# Editing a nanobody against a bacterial nucleotidyltransferase

The nanobody covers a largely helical surface of a bacterial nucleotidyltransferase, where nonpolar side chains lie among amides and charged groups. The structures and outcomes described here are a model's predictions, and none has been verified by experiment.

Target sequence: MENRLKYKIHQYADAVQNFEESLSIDFNKYPEVVIDSLKSGRVQKFKFCVELLWKTIKIYLWEINGIDSKSPKIVVKDFFNLDNCSVQEYEKLIEMLNDRNKLSHIYSKEQFEEIYNRVVQTLPVFLKVKKVLL

Starting nanobody: EVQLVESGGGLVQAGGSLRLSCVASGITESRKYMAWYRQPPGNERDWVATILGGLIDYADSVKGRFTVSRDNAKNTLYLQMNSLEPEDTATYYCWDLYELIWGQGTLVTVSS

Structure prediction before any mutation:
Amino acid sequence: MENRLKYKIHQYADAVQNFEESLSIDFNKYPEVVIDSLKSGRVQKFKFCVELLWKTIKIYLWEINGIDSKSPKIVVKDFFNLDNCSVQEYEKLIEMLNDRNKLSHIYSKEQFEEIYNRVVQTLPVFLKVKKVLL
Amino acid sequence: EVQLVESGGGLVQAGGSLRLSCVASGITESRKYMAWYRQPPGNERDWVATILGGLIDYADSVKGRFTVSRDNAKNTLYLQMNSLEPEDTATYYCWDLYELIWGQGTLVTVSS
Repeated sequence: MENRLKYKIHQYADAVQNFEESLSIDFNKYPEVVIDSLKSGRVQKFKFCVELLWKTIKIYLWEINGIDSKSPKIVVKDFFNLDNCSVQEYEKLIEMLNDRNKLSHIYSKEQFEEIYNRVVQTLPVFLKVKKVLL
Repeated sequence: EVQLVESGGGLVQAGGSLRLSCVASGITESRKYMAWYRQPPGNERDWVATILGGLIDYADSVKGRFTVSRDNAKNTLYLQMNSLEPEDTATYYCWDLYELIWGQGTLVTVSS
């Protein structure tokens, strides 16, 4: 059980590192079509980070608190209610879950760019949750 | 505790320039992860620019006109605004992406 949590934290940390590395790419070196692909890659890495975030917290809550939280938003709510994050961090985590879901239903470039701009700002939240889990 | 204080707003004619400052207090990683937002009168806050460590990104509406920079020795984030237009009129906020806190804002008014 302890080894499973440590493994999941490692998977989460690796995903966050890959996301962070994607944010270091200098877009000014590339034509627009390449930039579009790079933005899509950042979005995919964000989605992966969000999935691993709530799944790792779910295991954390079970192993540490004996709580079996059934869905992503309940996992994040229980994490907050047990004083693992601030109300501002909780609200941001919920927004990230909502954005993850919205990315499956985008129909315009305008909608994509709005969510994308929030996506690139999420790295520090992933890093802060990583600190809590370690 | 981290606090953010913006300054440098004011009234400027269209085509003019202003430089905004955001001074961060406290020991944090906030200097690495900052953003500028603006709130036009009667509207929602709009994203302007983001710093993520060494990378800087801008909203399309300000690219080529606005430049973000920072002075780590002074814990200060700057927003250099050139070629200002009346549509740039807004209260400008800096935001700490790590601590999730806002500054008080500084008003920029661009007259035609």

Numbering runs sequentially along each chain and follows no antibody scheme. The binder's three variable loops are CDR1, CDR2 and CDR3. Each trial edits the parent, meaning the best design so far.

## Trial 1: Y33H/L55I/L100K

Binder Tyr33 in CDR1 rests on target Pro124, Leu55 in CDR2 on target Leu23, and Leu100 in CDR3 on target Gln88 and Glu89. The edits are predicted to reduce affinity sharply, so the parent stays. The variant has no reliable placement on the target, and no single edit can be blamed.

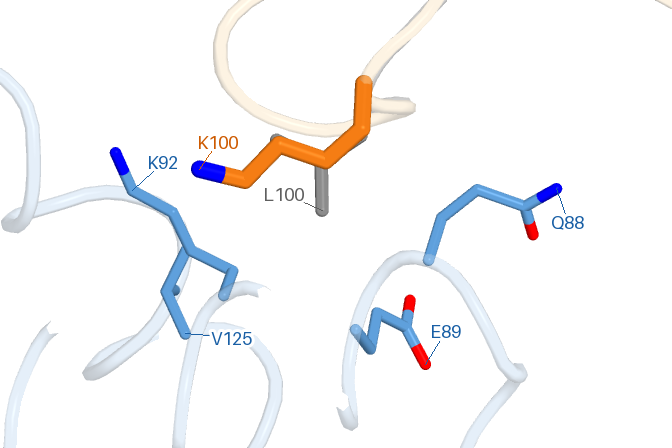
L100K overlaid on the parent's pose near target Gln88 and Glu89, with the old side chain gray, the new one orange and target residues blue. In every panel, a dashed line is a polar contact in that particular model; the discussion ignores those that don't recur across predictions.

## Trial 2: Y33R/A35Y/E99S

Binder Tyr33 covers target Pro124, nearby Ala35 grazes target Gln121, and Glu99 in CDR3 forms a salt bridge with target Lys128. Following these edits, modelled binding is much weaker, and they are dropped. The pose is uncertain, but lost ring packing, crowding or the missing charge pair could each contribute.

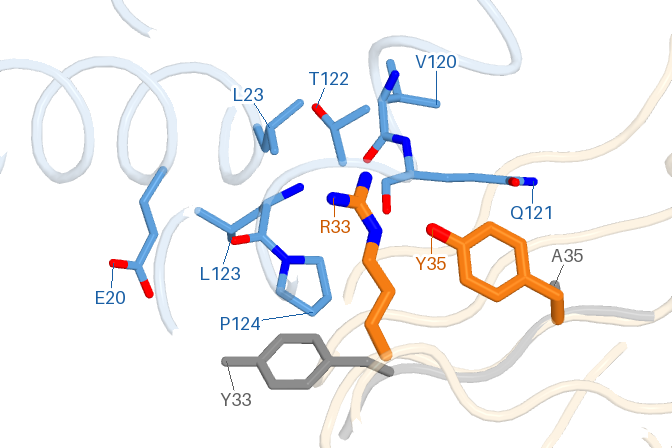
Y33R/A35Y overlaid on the parent's pose near target Gln121 and Pro124.

## Trial 3: L100M

Binder Leu100 lies against target Gln88 and Glu89. L100M yields a binder expected to grip less firmly than the parent, which is retained. No dependable pose emerges; branched leucine may fit here better than flexible methionine.

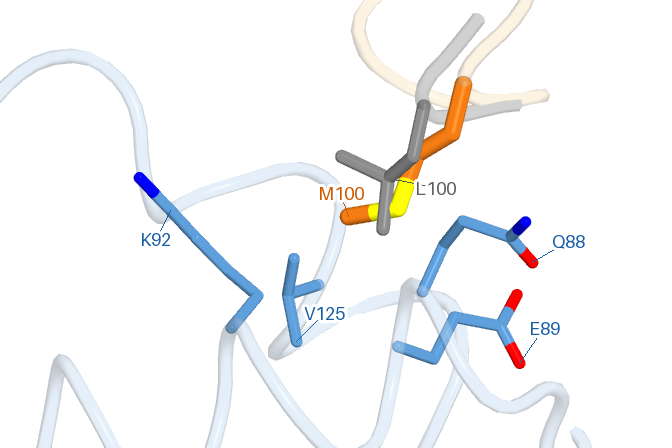
L100M beside target Gln88, Glu89, Lys92 and Val125.

## Trial 4: Y33L/T50F/L97Y

Binder Tyr33 meets target Pro124, while target Gln121 has a hydrogen bond with Thr50 in CDR2 and packs against Leu97 in CDR3. Together, these edits are a large predicted setback and are discarded. Phenylalanine cannot replace threonine's hydrogen bond, though without a trustworthy pose that is only one possible cause.

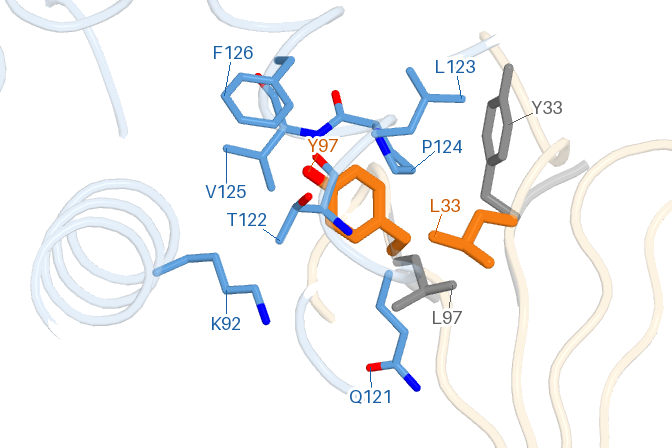
Y33L/L97Y overlaid on the parent's pose near target Gln121 and Pro124.

## Trial 5: A35H/D57W/L100H

Binder Ala35 just reaches target Gln121, Asp57 in CDR2 has no lasting contact, and Leu100 touches target Gln88 and Glu89. This variant is computed to bind far less tightly, leaving the parent in place. Its placement is unclear, so contacts cannot explain the loss.

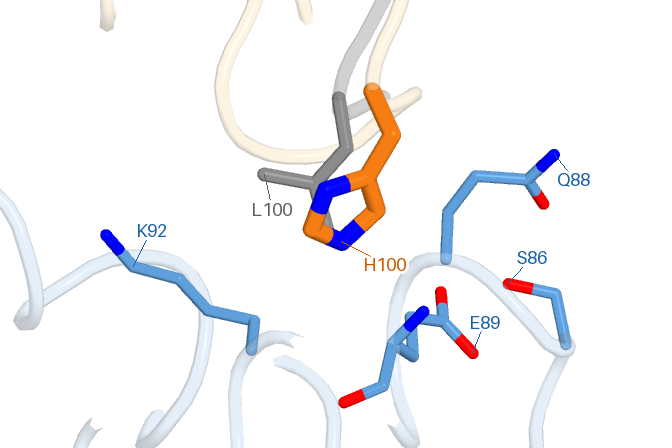
L100H overlaid on the parent's pose near target Gln88 and Glu89.

## Trial 6: Y33W/L97Y/Y98N

Binder Tyr33 and Leu97 touch target Pro124 and Gln121, respectively. Binder Tyr98 lies against target Pro124 and Lys128, with a backbone hydrogen bond to Lys128 and a hydrogen bond to Lys131. The prediction classes this set as strongly affinity-reducing, and it is dropped. No pose is convincing, but asparagine probably cannot cover the surface that tyrosine does.

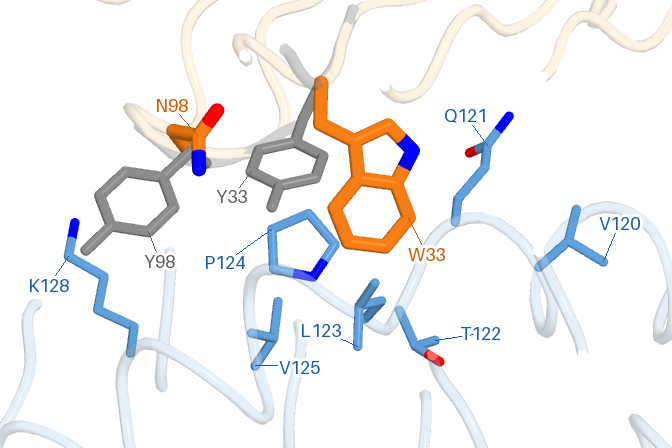
Y33W/Y98N overlaid on the parent's pose near target Pro124 and Lys128.

## Trial 7: L55S/L97Q/Y98D

Binder Leu55 contacts target Leu23, Leu97 meets target Gln121, and Tyr98 engages target Pro124, Lys128 and Lys131. After these edits, predicted binding is far weaker, and the parent stands. The pose is unresolved; trading so much packing surface for polar groups is a plausible cause.

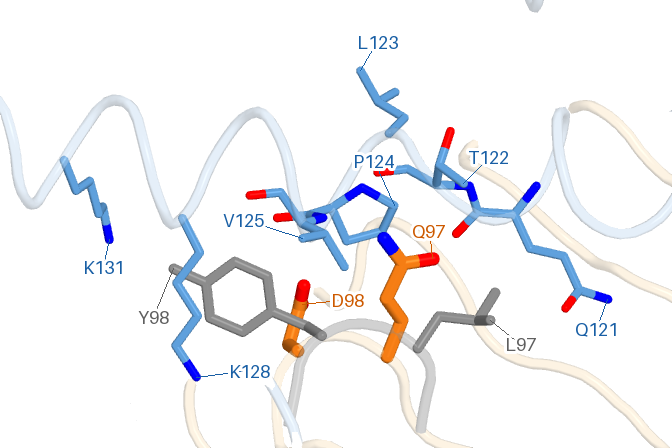
L97Q/Y98D overlaid on the parent's pose near target Gln121, Pro124 and Lys128.

## Trial 8: Y33L

Binder Tyr33, which sits on target Pro124, now changes alone. The resulting binder is expected to hold much less firmly, lacks a settled pose and is set aside. Aromatic rings often stack well on proline, which leucine may be unable to mimic. Histidine and tryptophan appear only alongside other edits, so whether another ring could serve remains open.

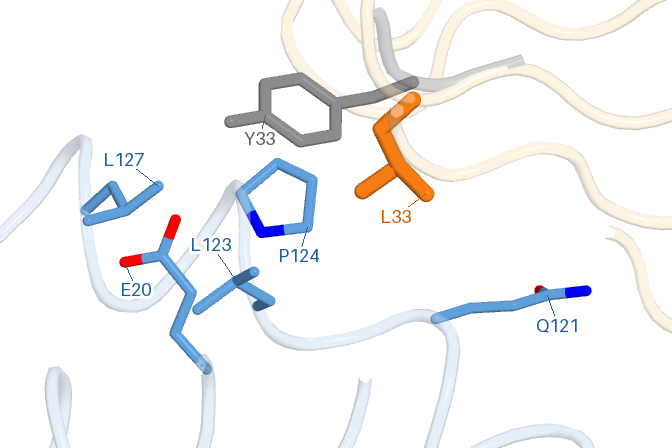
Y33L overlaid on the parent's pose near target Pro124 and Leu127.

## Trial 9: G53L

Binder Gly53 in CDR2 makes no persistent contact. Introduced into the parent, G53L is a large predicted improvement and is carried forward.

Leu53 nestles against target Glu20, Leu23 and Leu123. Elsewhere, binder Leu52, Leu55 and Leu100 gain contacts with target Leu23, Asp26 and Val125, respectively. The new side chain probably buries a nonpolar patch that glycine leaves uncovered.

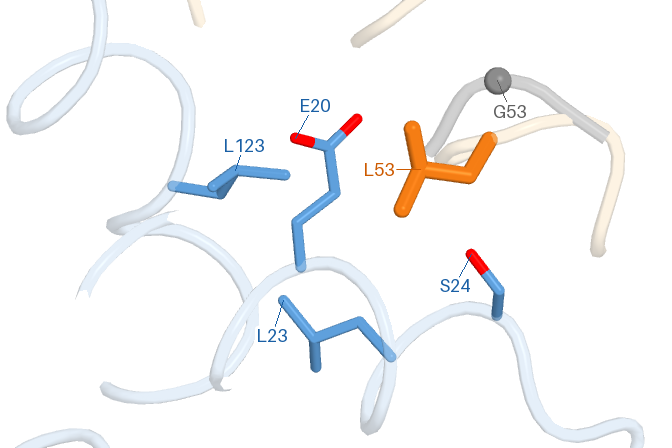
G53L beside target Glu20, Leu23 and Leu123.

## Trial 10: L100M

In the new parent, binder Leu100 touches target Gln88, Glu89, Lys92 and Val125. The L100M variant is modelled as binding far less tightly and is not kept. Methionine reaches the same residues, so the contacts do not explain the drop.

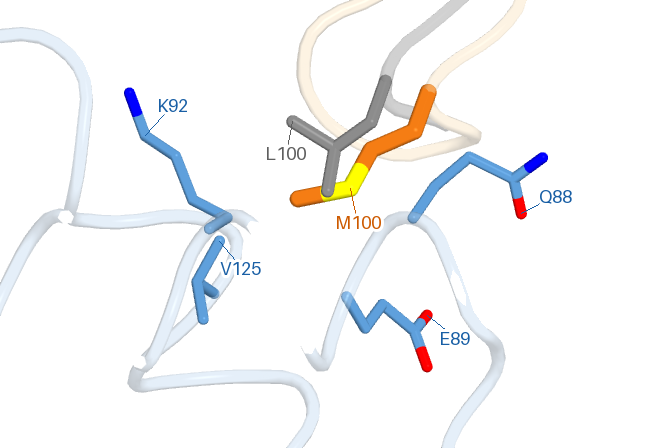
L100M among target Gln88, Glu89, Lys92 and Val125.

## Trial 11: L52V/E99D/L100M

Binder Leu52 in CDR2 leans on target Leu23, Glu99 only brushes target Lys128, and Leu100 meets target Gln88, Glu89, Lys92 and Val125. The combination is predicted to reduce affinity, so the parent remains.

Val52 shifts to target Val120, Asp99 forms a salt bridge with target Lys128, and binder Tyr33 gains target Leu123. Met100 loses target Val125. Given its effect alone, methionine may outweigh the gains.

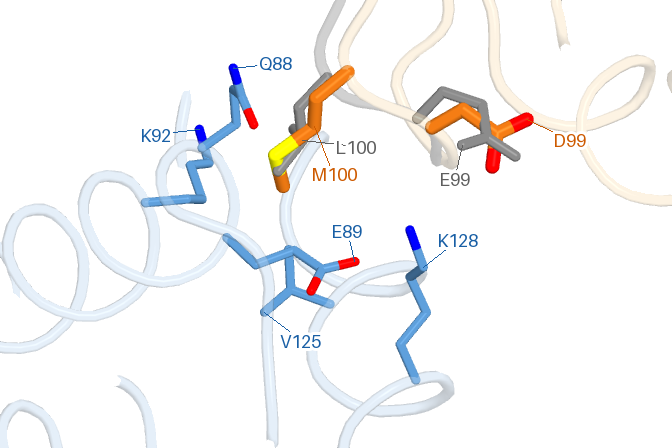
E99D/L100M beside target Gln88, Glu89 and Lys128.

## Trial 12: L55N/L97Q/Y98V

Binder Leu55 now lies on target Ser24 and Asp26, Leu97 meets target Gln121, and Tyr98 engages target Pro124, Lys128 and Lys131. With these edits, computed binding is much weaker, and they are discarded. No clear pose forms. As in trials 6 and 7, positions 97 and 98 change together, suggesting that at least one matters.

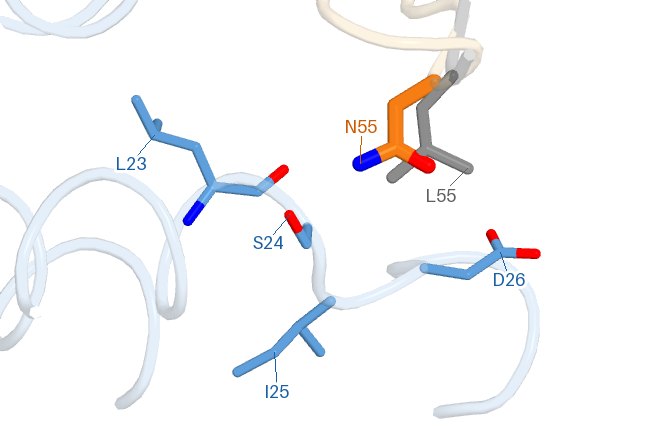
L55N overlaid on the parent's pose near target Ser24 and Asp26.

## Trial 13: L52V/L55A/D57T

Within CDR2, Leu52 touches target Leu23, Leu55 touches target Ser24 and Asp26, and Asp57 has no regular partner. The edits yield a binder predicted to grip far more firmly, and it becomes the parent.

Val52 fits against target Val120 and Leu123, and Thr57 against target Tyr116, Asn117 and Val120. Ala55 rests on target Leu23, whose backbone now hydrogen-bonds with the backbones of binder Gly54 and Ala55. Binder Thr50 adds packing against target Gln121, although framework Tyr37 loses its hydrogen bond there and Leu100 releases target Lys92 and Val125. Smaller side chains may let the loop settle closer, but the credit cannot be divided among the edits.

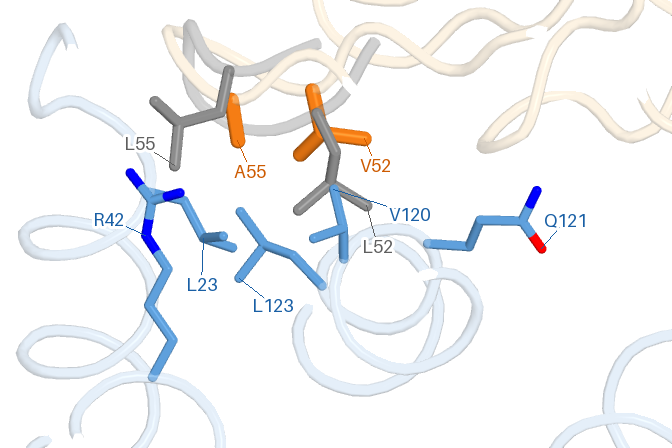
L52V/L55A near target Leu23, Val120 and Leu123, with the old binder overlaid on the new pose.

## Trial 14: R31L/G54A/L100M

Binder Arg31 in CDR1 has no stable contact, Gly54 bonds to the backbone of target Leu23, and Leu100 touches target Gln88 and Glu89. Introduced together, the edits are a predicted improvement, and all are carried forward.

Ala54 keeps the backbone bond and adds packing against target Ser24 and Asp26. Leu31 finds no steady partner, and Met100 keeps leucine's contacts. Alanine's methyl group is a plausible contributor, though no variant isolates it.

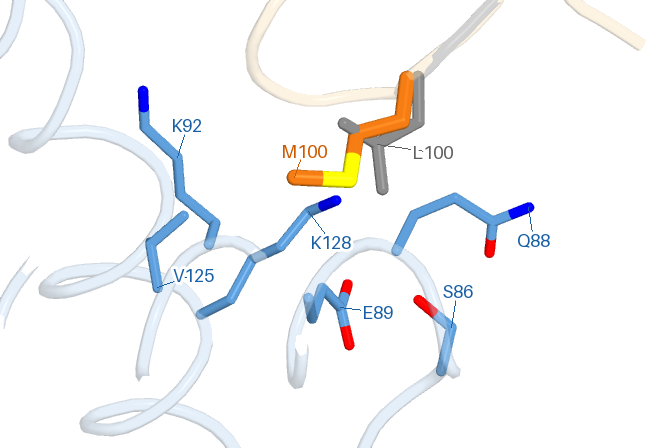
L100M near target Gln88 and Glu89.

## Trial 15: A55Q

Binder Ala55 sits against target Leu23 and shares a backbone hydrogen bond with it. The A55Q variant is expected to bind less tightly than the parent, so alanine stays.

Gln55 touches target Leu23 and Val120 and hydrogen-bonds to target Arg42 and Tyr116, while binder Tyr37 regains its bond to target Gln121. However, position 55 loses its backbone bond, and binder Thr57 loses target Tyr116 and Val120. The longer side chain seems to displace more useful contacts than it adds.

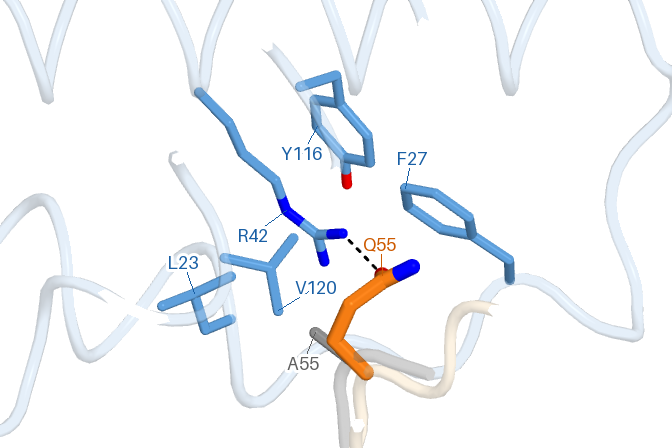
A55Q beside target Leu23, Arg42, Tyr116 and Val120.

## Trial 16: A55S/T57G/M100D

Binder Ala55 holds target Leu23, Thr57 covers target Tyr116, Asn117 and Val120, and Met100 meets target Gln88 and Glu89. This set is computed to be affinity-reducing and is dropped.

Ser55 keeps the backbone bond and adds hydrogen bonds to target Arg42 and the Leu23 backbone. Gly57 loses threonine's contacts, and Asp100 merely skims target Gln88 and Lys128. Lost packing probably outweighs the new bonds.

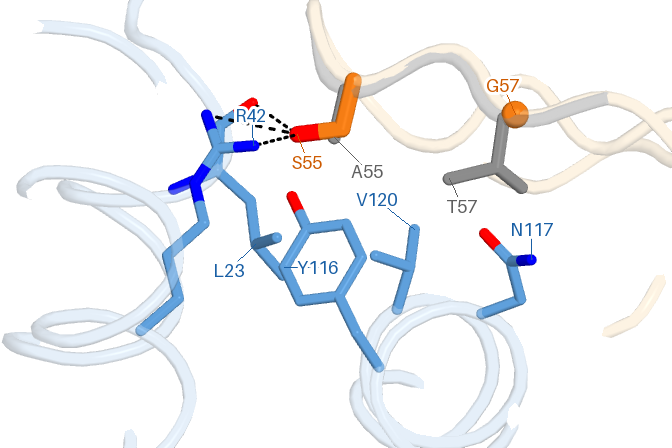
A55S/T57G beside target Leu23, Arg42, Tyr116 and Asn117.

## The resulting design

The best design comes from trial 14. It carries R31L/L52V/G53L/G54A/L55A/D57T/L100M and is predicted to bind far more strongly than the starting nanobody.

Final sequence: EVQLVESGGGLVQAGGSLRLSCVASGITESLKYMAWYRQPPGNERDWVATIVLAAITYADSVKGRFTVSRDNAKNTLYLQMNSLEPEDTATYYCWDLYEMIWGQGTLVTVSS

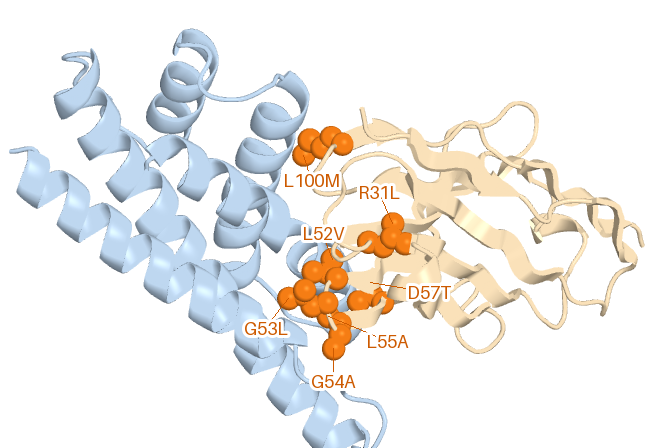
The whole final complex, with the target pale blue, the binder pale orange and side chains that differ from the start as orange spheres.

## What this target wants from a binder

The predictions favor a close-fitting, mostly nonpolar CDR2. The clearest gain is leucine at binder position 53, against target Leu23 and Leu123. Around it they favor, as a group, alanines at 54 and 55 that bond to the backbone of target Leu23, and compact Val52 and Thr57 over target Val120.

They also favor keeping binder Tyr33 on target Pro124. Evidence from combined edits supports keeping Tyr98 against target Pro124 and Lys128, and Thr50 and Leu97 at target Gln121. Binder position 100 appears to suit a nonpolar side chain: the final design has methionine, but leucine does better whenever that swap is made alone.

The predictions disfavor replacing the packing residues of CDR3 with polar ones, or adding side-chain hydrogen bonds at the expense of CDR2's packing and backbone bonds.